# A nanobody against the helical face of a Calditrichota response regulator receiver protein

A lysine stood out at the edge of the binding site on this Calditrichota response regulator receiver protein, placing a positive charge beside a stretch of exposed hydrophobic side chains. The binder was a nanobody of 125 residues. All structures and outcomes described here were computed from predictions of the interface, and none was measured.

Target sequence: MASILFVDDDTQTLILAKLFMEKEGFIVHGCGDTQKARKVLEKNKIDLIITDVGLPGENGLQFYDWLQTQEAYKNIPVLFVSAHAVGFDEHLTKHRDRFIAKPLFFPDLISRLKKELNL

Starting nanobody: QVQLQESGGGLVQAGGSLRLSCAASGRIDSIDLWGWFRKAPGKEREFVAAIFPSDDETYYADSVKGRFAFSRDNAKNTVYLQMNSLKPEDTAVYYCVAFELKGESGLFRAQPWYWGQGTQVTVSS

The two are predicted to dock like this:
Amino acid sequence: MASILFVDDDTQTLILAKLFMEKEGFIVHGCGDTQKARKVLEKNKIDLIITDVGLPGENGLQFYDWLQTQEAYKNIPVLFVSAHAVGFDEHLTKHRDRFIAKPLFFPDLISRLKKELNL
Amino acid sequence: QVQLQESGGGLVQAGGSLRLSCAASGRIDSIDLWGWFRKAPGKEREFVAAIFPSDDETYYADSVKGRFAFSRDNAKNTVYLQMNSLKPEDTAVYYCVAFELKGESGLFRAQPWYWGQGTQVTVSS
């Protein structure tokens, strides 16, 4: 039973993600910003993180960089979701296979989650 | 295109029951998720219940579990929310919603949610 942290400032997206992913047997923690996401990480074992790139304040790429500084979290797989083309960003060049374009198609996202978690 | 029209709201005393209906028209056979949301004065819209038409599996917010029941008719064009043991905090405008899984739509923000116009439920103490 894998636990997913989903960070997106769009409440409707969080509700959809929770419903579709929990139907597949995942535990889903939805957060609207990275500060709430940090609190979830402190209180829960998280097996995979999905983060919107375009978060207000600290964005999803900055959040990823912070995760890499944390011994406890640096090995958690991260998938990025983005509404914008990010073709020139260093994170995209380095982590291209981890970016998923919005709008989300939840069956494909769920397939990708299962693949990342060897399920 | 899906159009949703709620009905069945009204005034009821605490402990009472109401059944909300949501009549759907248009391309309803493509809907992958039906839901109810509610909006109380001074609060954000909140999830109430969902049903997956593929297997009629239902999901509920904690605040309504055991009191509300979501169902669909045999023709699949109407969904219902049976609300029992109503409390004053259930007072809200209730919205029927539908969601359609689509592949790439050509526009990143064009993934549709369909919303009804809402029906008022008022629970007096």

Residues are numbered sequentially along each chain, without an antibody numbering scheme. In the starting model, the nanobody covered target Ile15, Leu16, Leu19 and Phe20 with Leu33 of CDR1, framework Phe37 and Phe47, Ala50, Phe52 and Tyr59 of CDR2, and Phe99, Leu101 and Trp113 of CDR3. Binder Asp55 and Glu57 formed salt bridges with the lysine, target Lys23. Each candidate was made from the best design so far, called the parent sequence, and compared with it.

## The patch around target Phe20 and its Lys23 edge

With Leu33Thr + Leu101Tyr + Lys102Tyr in place, predicted binding fell steeply. Binder Leu33 and Leu101 had both rested on target Phe20, with Leu101 also reaching target Phe105, Phe106 and Pro107, while binder Lys102 only grazed Phe105. The candidate had no reliable pose. Adding hydroxyl groups and changing shapes on this nonpolar patch may have been costly, but no substitution was isolated.

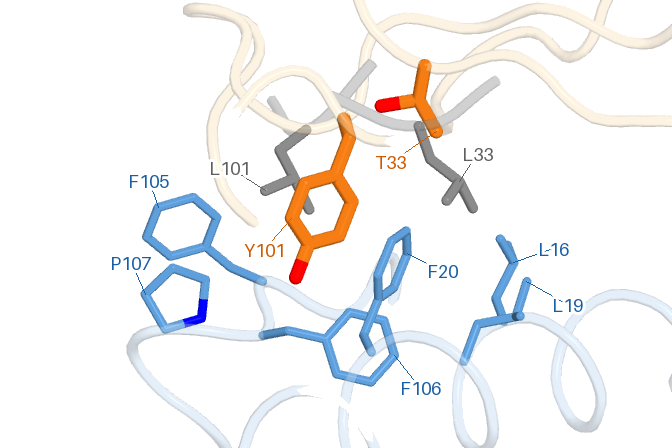
Leu101Tyr and Leu33Thr, with old side chains in gray, new ones in orange, and target Leu16, Leu19, Phe20, Phe105, Phe106 and Pro107 in blue. Dashes in these pictures mark polar contacts in a single prediction; the text goes by what most predictions agree on, which may be fewer bonds.

Following Ser54Tyr, the modelled complex showed severely impaired binding. Ser54 in CDR2 had only brushed target Lys23, yet this substitution alone left the nanobody without a dependable placement. A bulky ring may have been hard to accommodate beside the lysine and its acidic partners.

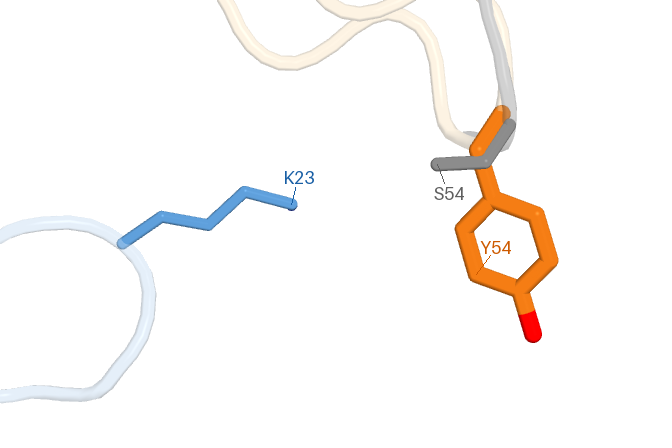
Ser54Tyr beside target Lys23.

When Leu33Tyr + Tyr59Arg + Phe108Thr was present, the nanobody's predicted hold loosened greatly. Binder Leu33 had lain against target Phe20 and binder Tyr59 across target Leu19 and Lys23, while binder Phe108 scarcely met target Pro103. The new contacts were uncertain. Arginine would have put a like charge near the lysine, one plausible contribution to the loss.

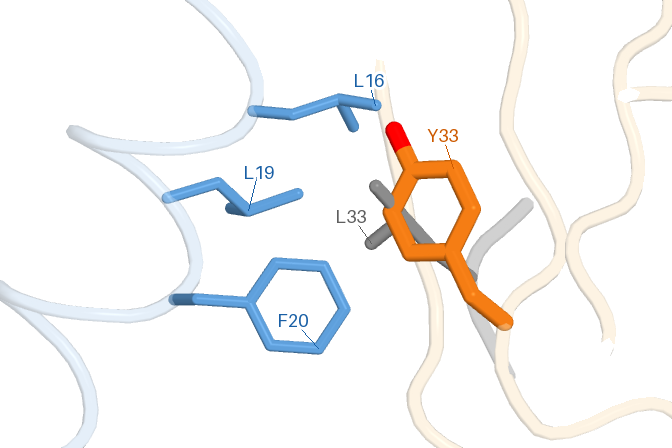
Leu33Tyr with target Leu16, Leu19 and Phe20.

For Leu33Pro + Phe52Met + Trp113Tyr, the direction of predicted binding was sharply downward. All the replaced residues had touched the target helix: binder Leu33 at Phe20, binder Phe52 at Leu19, Phe20 and Lys23, and binder Trp113 at Leu16. No trustworthy pose emerged. Trimming these side chains together probably removed too much hydrophobic cover.

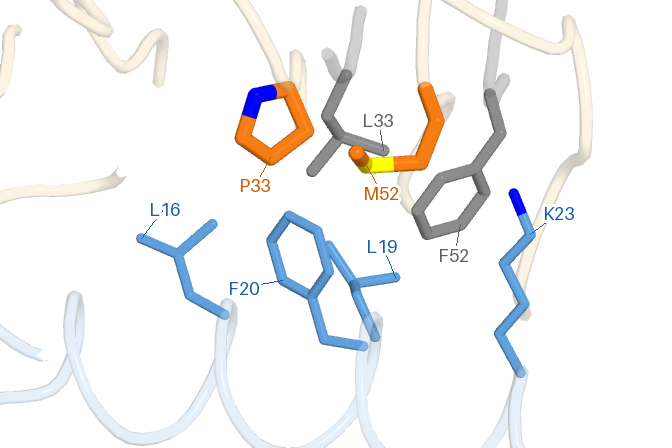
Phe52Met and Leu33Pro with target Leu16, Leu19, Phe20 and Lys23.

In simulations of the complex, the Phe99Gln candidate was predicted to bind far less favorably than the parent sequence. Phe99 in CDR3 had covered target Leu16 and Phe20, and the glutamine version could not be placed with confidence. Those target side chains offer an amide no hydrogen-bond partner, which suggests that the position needed a nonpolar residue.

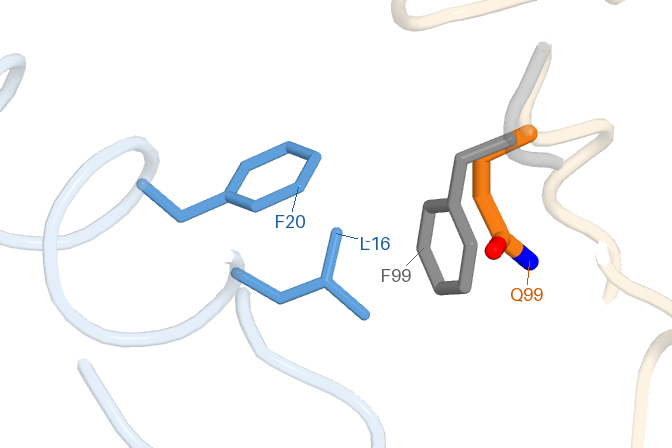
Phe99Gln laid onto the parent's pose, with target Leu16 and Phe20.

When it came to Leu33Phe + Gly103Asn + Leu107Ile, computed binding got much worse. Only binder Leu33 had made a steady contact, with target Phe20, and the candidate's placement was unresolved. The larger ring may have fitted poorly, or the CDR3 substitutions may have altered the shape of that loop.

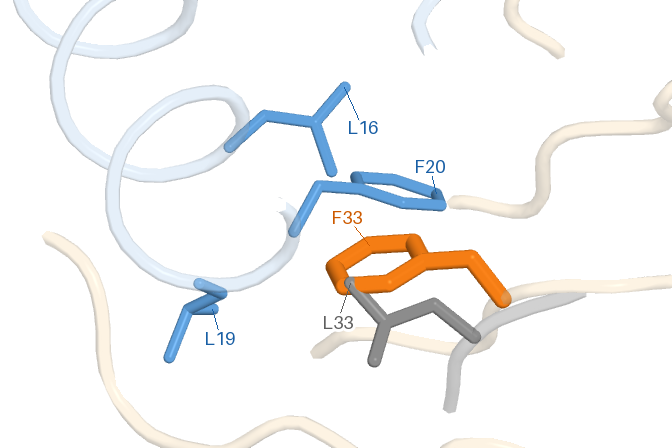
Leu33Phe with target Leu16, Leu19 and Phe20.

With Leu33Glu + Phe99Met + Gln111Asp in place, predicted binding dropped heavily. Binder Leu33 and Phe99 had shared target Phe20, Phe99 also met target Leu16, and binder Gln111 lay just within reach of target Pro103. Burying a carboxylate against the hydrophobic patch was a likely penalty, although there was no reliable model to confirm it.

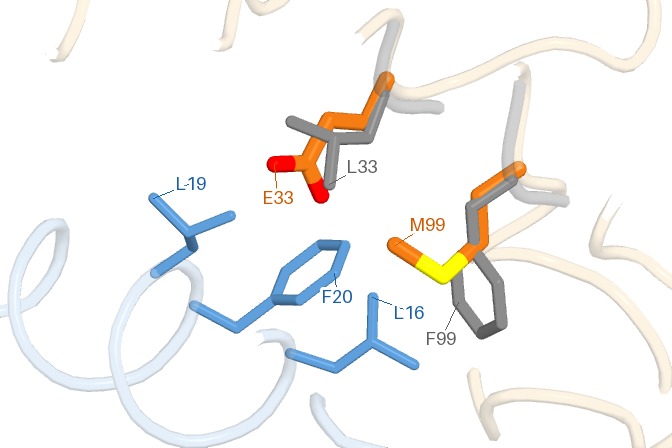
Leu33Glu and Phe99Met laid onto the parent's pose, with target Leu16, Leu19 and Phe20.

## CDR2 and its neighbors along target Leu19 and Lys23

Following Asp55Ser + Tyr59Arg + Leu107Ile, the modelled complex showed impaired binding. The substitutions removed binder Asp55, which had paired with target Lys23, and replaced the ring lying on target Leu19 and Lys23 with a cation. Binder Leu107 had no lasting contact. The pose was uncertain, but a more positive CDR2 would be expected to suit the lysine less.

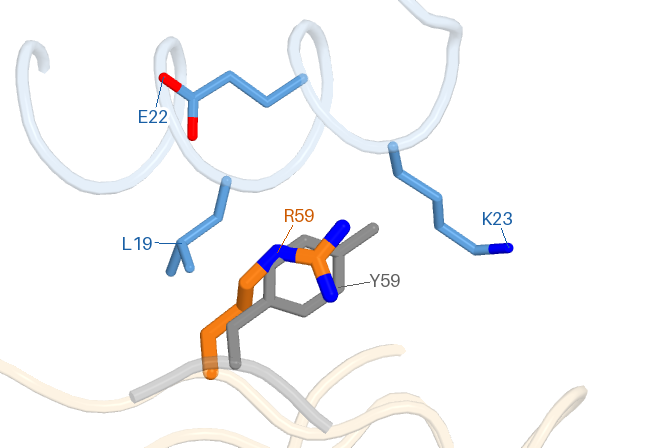
Tyr59Arg with target Leu19, Glu22 and Lys23.

When Ser54Lys + Gly103His + Ser105Lys was present, the predicted hold on the target loosened. Binder Ser54 had skimmed target Lys23, and neither CDR3 residue had engaged the target steadily. The prediction did not settle on a convincing arrangement. Repulsion between binder Lys54 and target Lys23 was possible, but could not be separated from the loop substitutions.

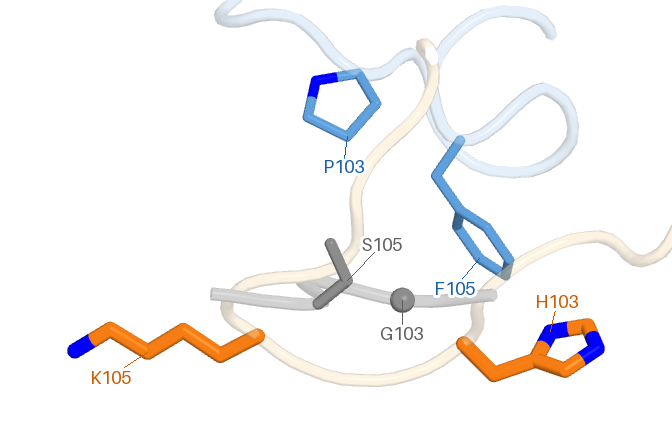
Gly103His and Ser105Lys laid onto the parent's pose, with target Pro103 and Phe105.

For Leu33Ile + Tyr59Phe + Pro112Tyr, the direction of predicted binding was upward, and this candidate became the parent sequence. Binder Ile33 kept target Phe20 and added Leu19, while binder Phe59 kept target Leu19 and Lys23 and added Glu22. Binder Tyr112, like the proline before it, made no steady contact. Elsewhere, binder Arg109 came to rest on target Phe105, and binder Leu101 left target Phe20. The conservative substitutions plausibly refined the fit along the helix, though removing the proline could also have helped by rearranging CDR3.

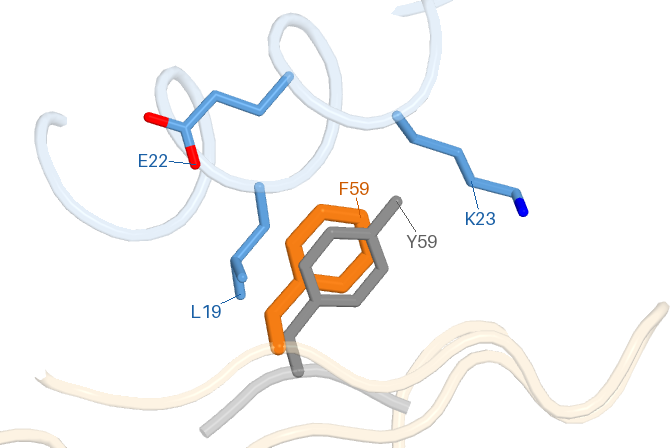
Tyr59Phe with target Leu19, Glu22 and Lys23.

In simulations, the Phe52Tyr candidate was predicted to bind less favorably than the new parent sequence. Binder Tyr52 gained a hydrogen bond to the backbone of target Leu19 and stayed against Leu19 and Lys23, but lost Phe20. Binder Leu101 regained target Phe20, whereas binder Phe37 lost target Ile15 and binder Phe59 lost target Lys23. Accommodating the hydroxyl apparently cost more in packing than the hydrogen bond returned.

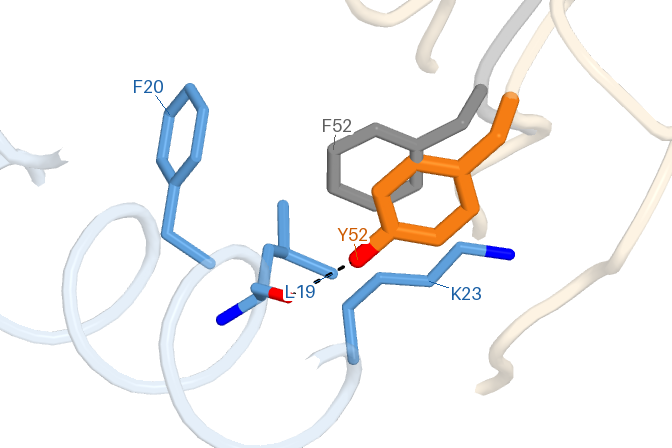
Phe52Tyr with target Leu19, Phe20 and Lys23.

As for Ala50Leu + Phe59Trp + Trp113Phe, computed binding got far worse. Binder Ala50 had sat on target Leu19, binder Phe59 on target Leu19, Glu22 and Lys23, and binder Trp113 on target Gln12 and Leu16. No credible docking remained. Enlarging both residues over Leu19 may have crowded the helix, while the smaller ring at binder position 113 offered less surface.

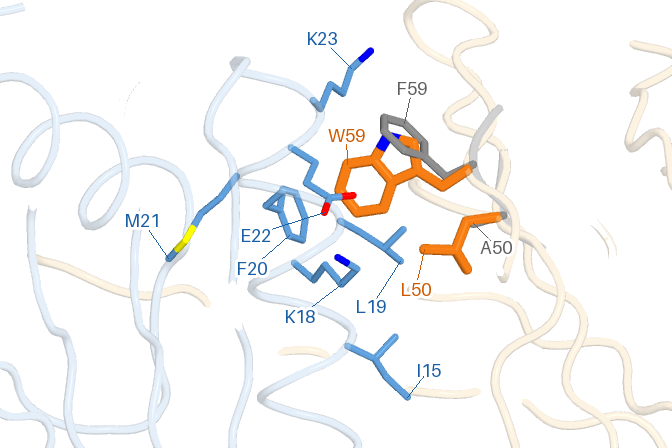
Phe59Trp and Ala50Leu laid onto the parent's pose, with target Ile15 and Lys18 through Lys23.

With Ile33Trp in place, predicted binding fell. The tryptophan retained the isoleucine's contacts with target Leu19 and Phe20 and extended to Leu16, so the contacts alone did not explain the loss. The large ring may have fitted only with strain.

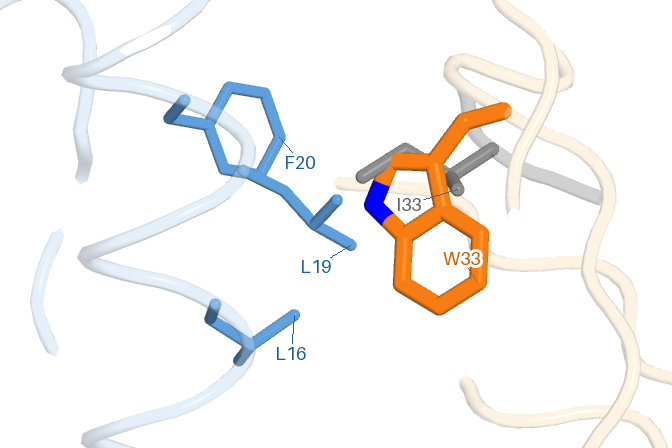
Ile33Trp with target Leu16, Leu19 and Phe20.

Following Ser54Asp, the modelled complex showed improved binding, and the substitution was carried forward. Where serine had made only a glancing contact, binder Asp54 formed a salt bridge with target Lys23, joining binder Asp55 and Glu57. A preference for a small, negative side chain would also account for the losses with tyrosine alone and with lysine in combination.

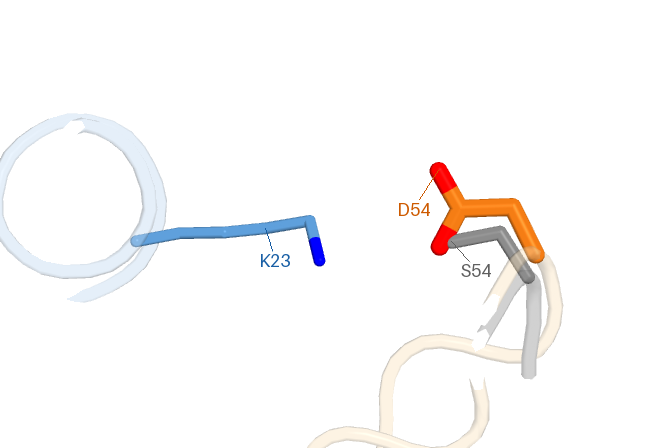
Ser54Asp beside target Lys23.

## CDR3 and the target loop around Phe105

When Glu57Met + Phe99Val + Gly103Ser was present, the predicted hold tightened, and all three substitutions entered the parent sequence. Binder Met57 traded a salt bridge for packing against target Lys23, whose long side chain is nonpolar below its charged tip. Binder Val99 kept target Leu16 but gave up Phe20, which binder Leu101 touched again. Binder Ser103 settled against target Phe105, which the glycine had hardly reached. No single substitution could be credited, but set beside Phe99Gln, the result suggested that nonpolar character mattered more than a ring at position 99.

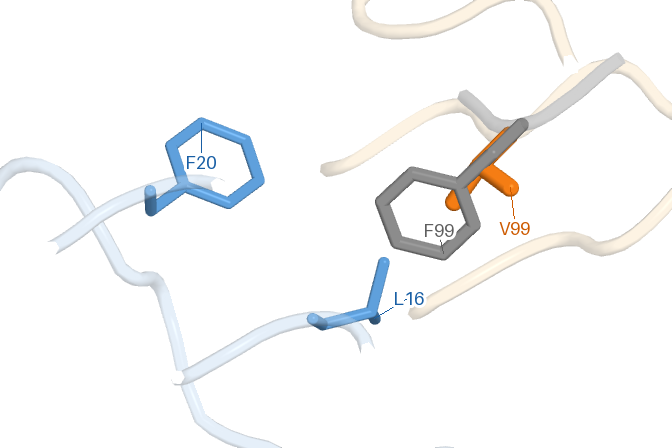
Phe99Val with target Leu16 and Phe20.

For Ile33Pro + Asp55Gly + Ser103Asp, predicted binding moved downward. Binder Pro33 kept target Phe20 but lost Leu19, binder Gly55 gave up the salt bridge to target Lys23, and binder Asp103 no longer held target Phe105. CDR3 contacts also shifted: Leu101 left target Phe20 and Phe106, and Arg109 lost a hydrogen bond to the backbone of target Ala101. New packing by binder Phe108 and Ala110 on target Pro103, and by binder Gln111 on target Leu16, evidently did not compensate.

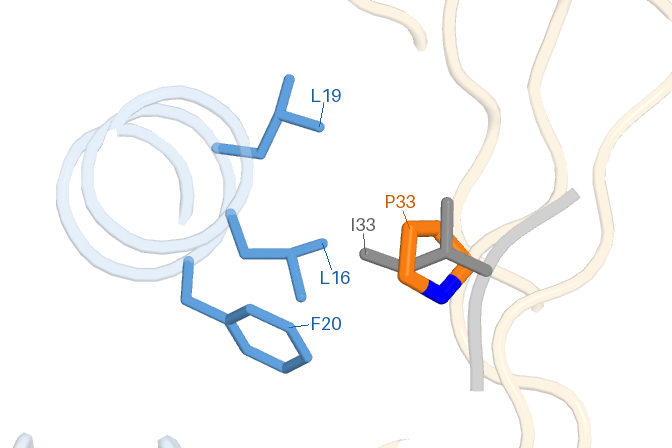
Ile33Pro with target Leu16, Leu19 and Phe20.

In simulations, the Leu107Ser candidate was predicted to bind far less favorably than the parent sequence. Neither leucine nor serine at this binder position touched the target consistently. Even so, binder Leu101 lost target Phe106, and binder Arg109 lost its hydrogen bond to the backbone of target Ala101. The leucine may have supported the CDR3 conformation that presented those residues.

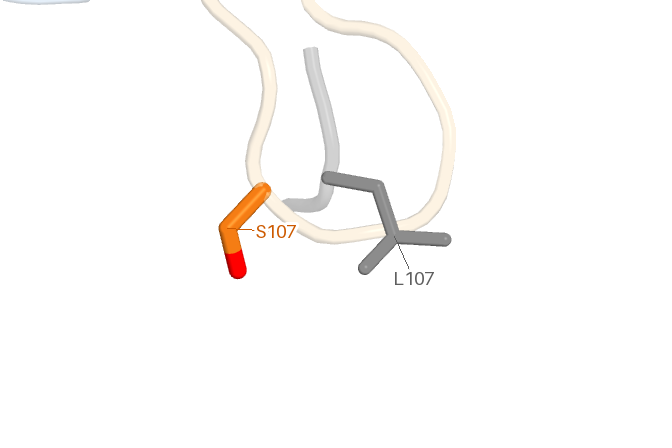
Leu107Ser, with no target residue close enough to be drawn.

## The whole interface

The best design was the parent sequence carrying Leu33Ile + Ser54Asp + Glu57Met + Tyr59Phe + Phe99Val + Gly103Ser + Pro112Tyr. It was predicted to bind far better than the starting nanobody, and its interface was modelled with confidence.

Final nanobody: QVQLQESGGGLVQAGGSLRLSCAASGRIDSIDIWGWFRKAPGKEREFVAAIFPDDDMTFYADSVKGRFAFSRDNAKNTVYLQMNSLKPEDTAVYYCVAVELKSESGLFRAQYWYWGQGTQVTVSS

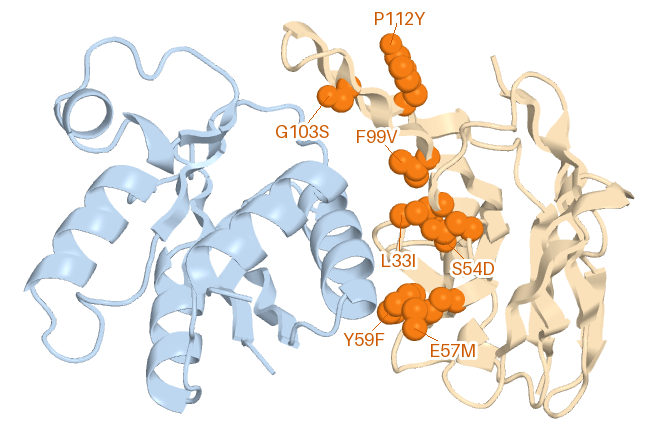
The final complex, with the target in pale blue, the binder in pale orange, and side chains that differ from the start as orange spheres.

The predictions favored a closely fitted nonpolar surface over target Ile15, Leu16, Leu19 and Phe20. The binder supplied it with aliphatic Ile33, Val99 and Leu101, a small Ala50, phenylalanines at 37, 47, 52 and 59, and Trp113, although the framework pair was never varied. Around target Lys23, they favored short acidic side chains at binder positions 54 and 55, with Met57 packed alongside. At the target loop, the favored design placed binder Ser103 and Arg109 against Phe105, with hydrogen bonds from Arg109 to the backbone of target Ala101 and Pro103 and from binder Gln111 to that of target Leu104. Binder Leu107 was worth keeping despite its lack of steady contact.

Single substitutions in the binder argued for avoiding tryptophan at 33, tyrosine at 52 or 54, glutamine at 99 and serine at 107. Less certainly, because the evidence came from combinations, the predictions also disfavored positive charge near target Lys23, polar residues or proline at binder position 33, and added bulk at binder positions 50 and 59.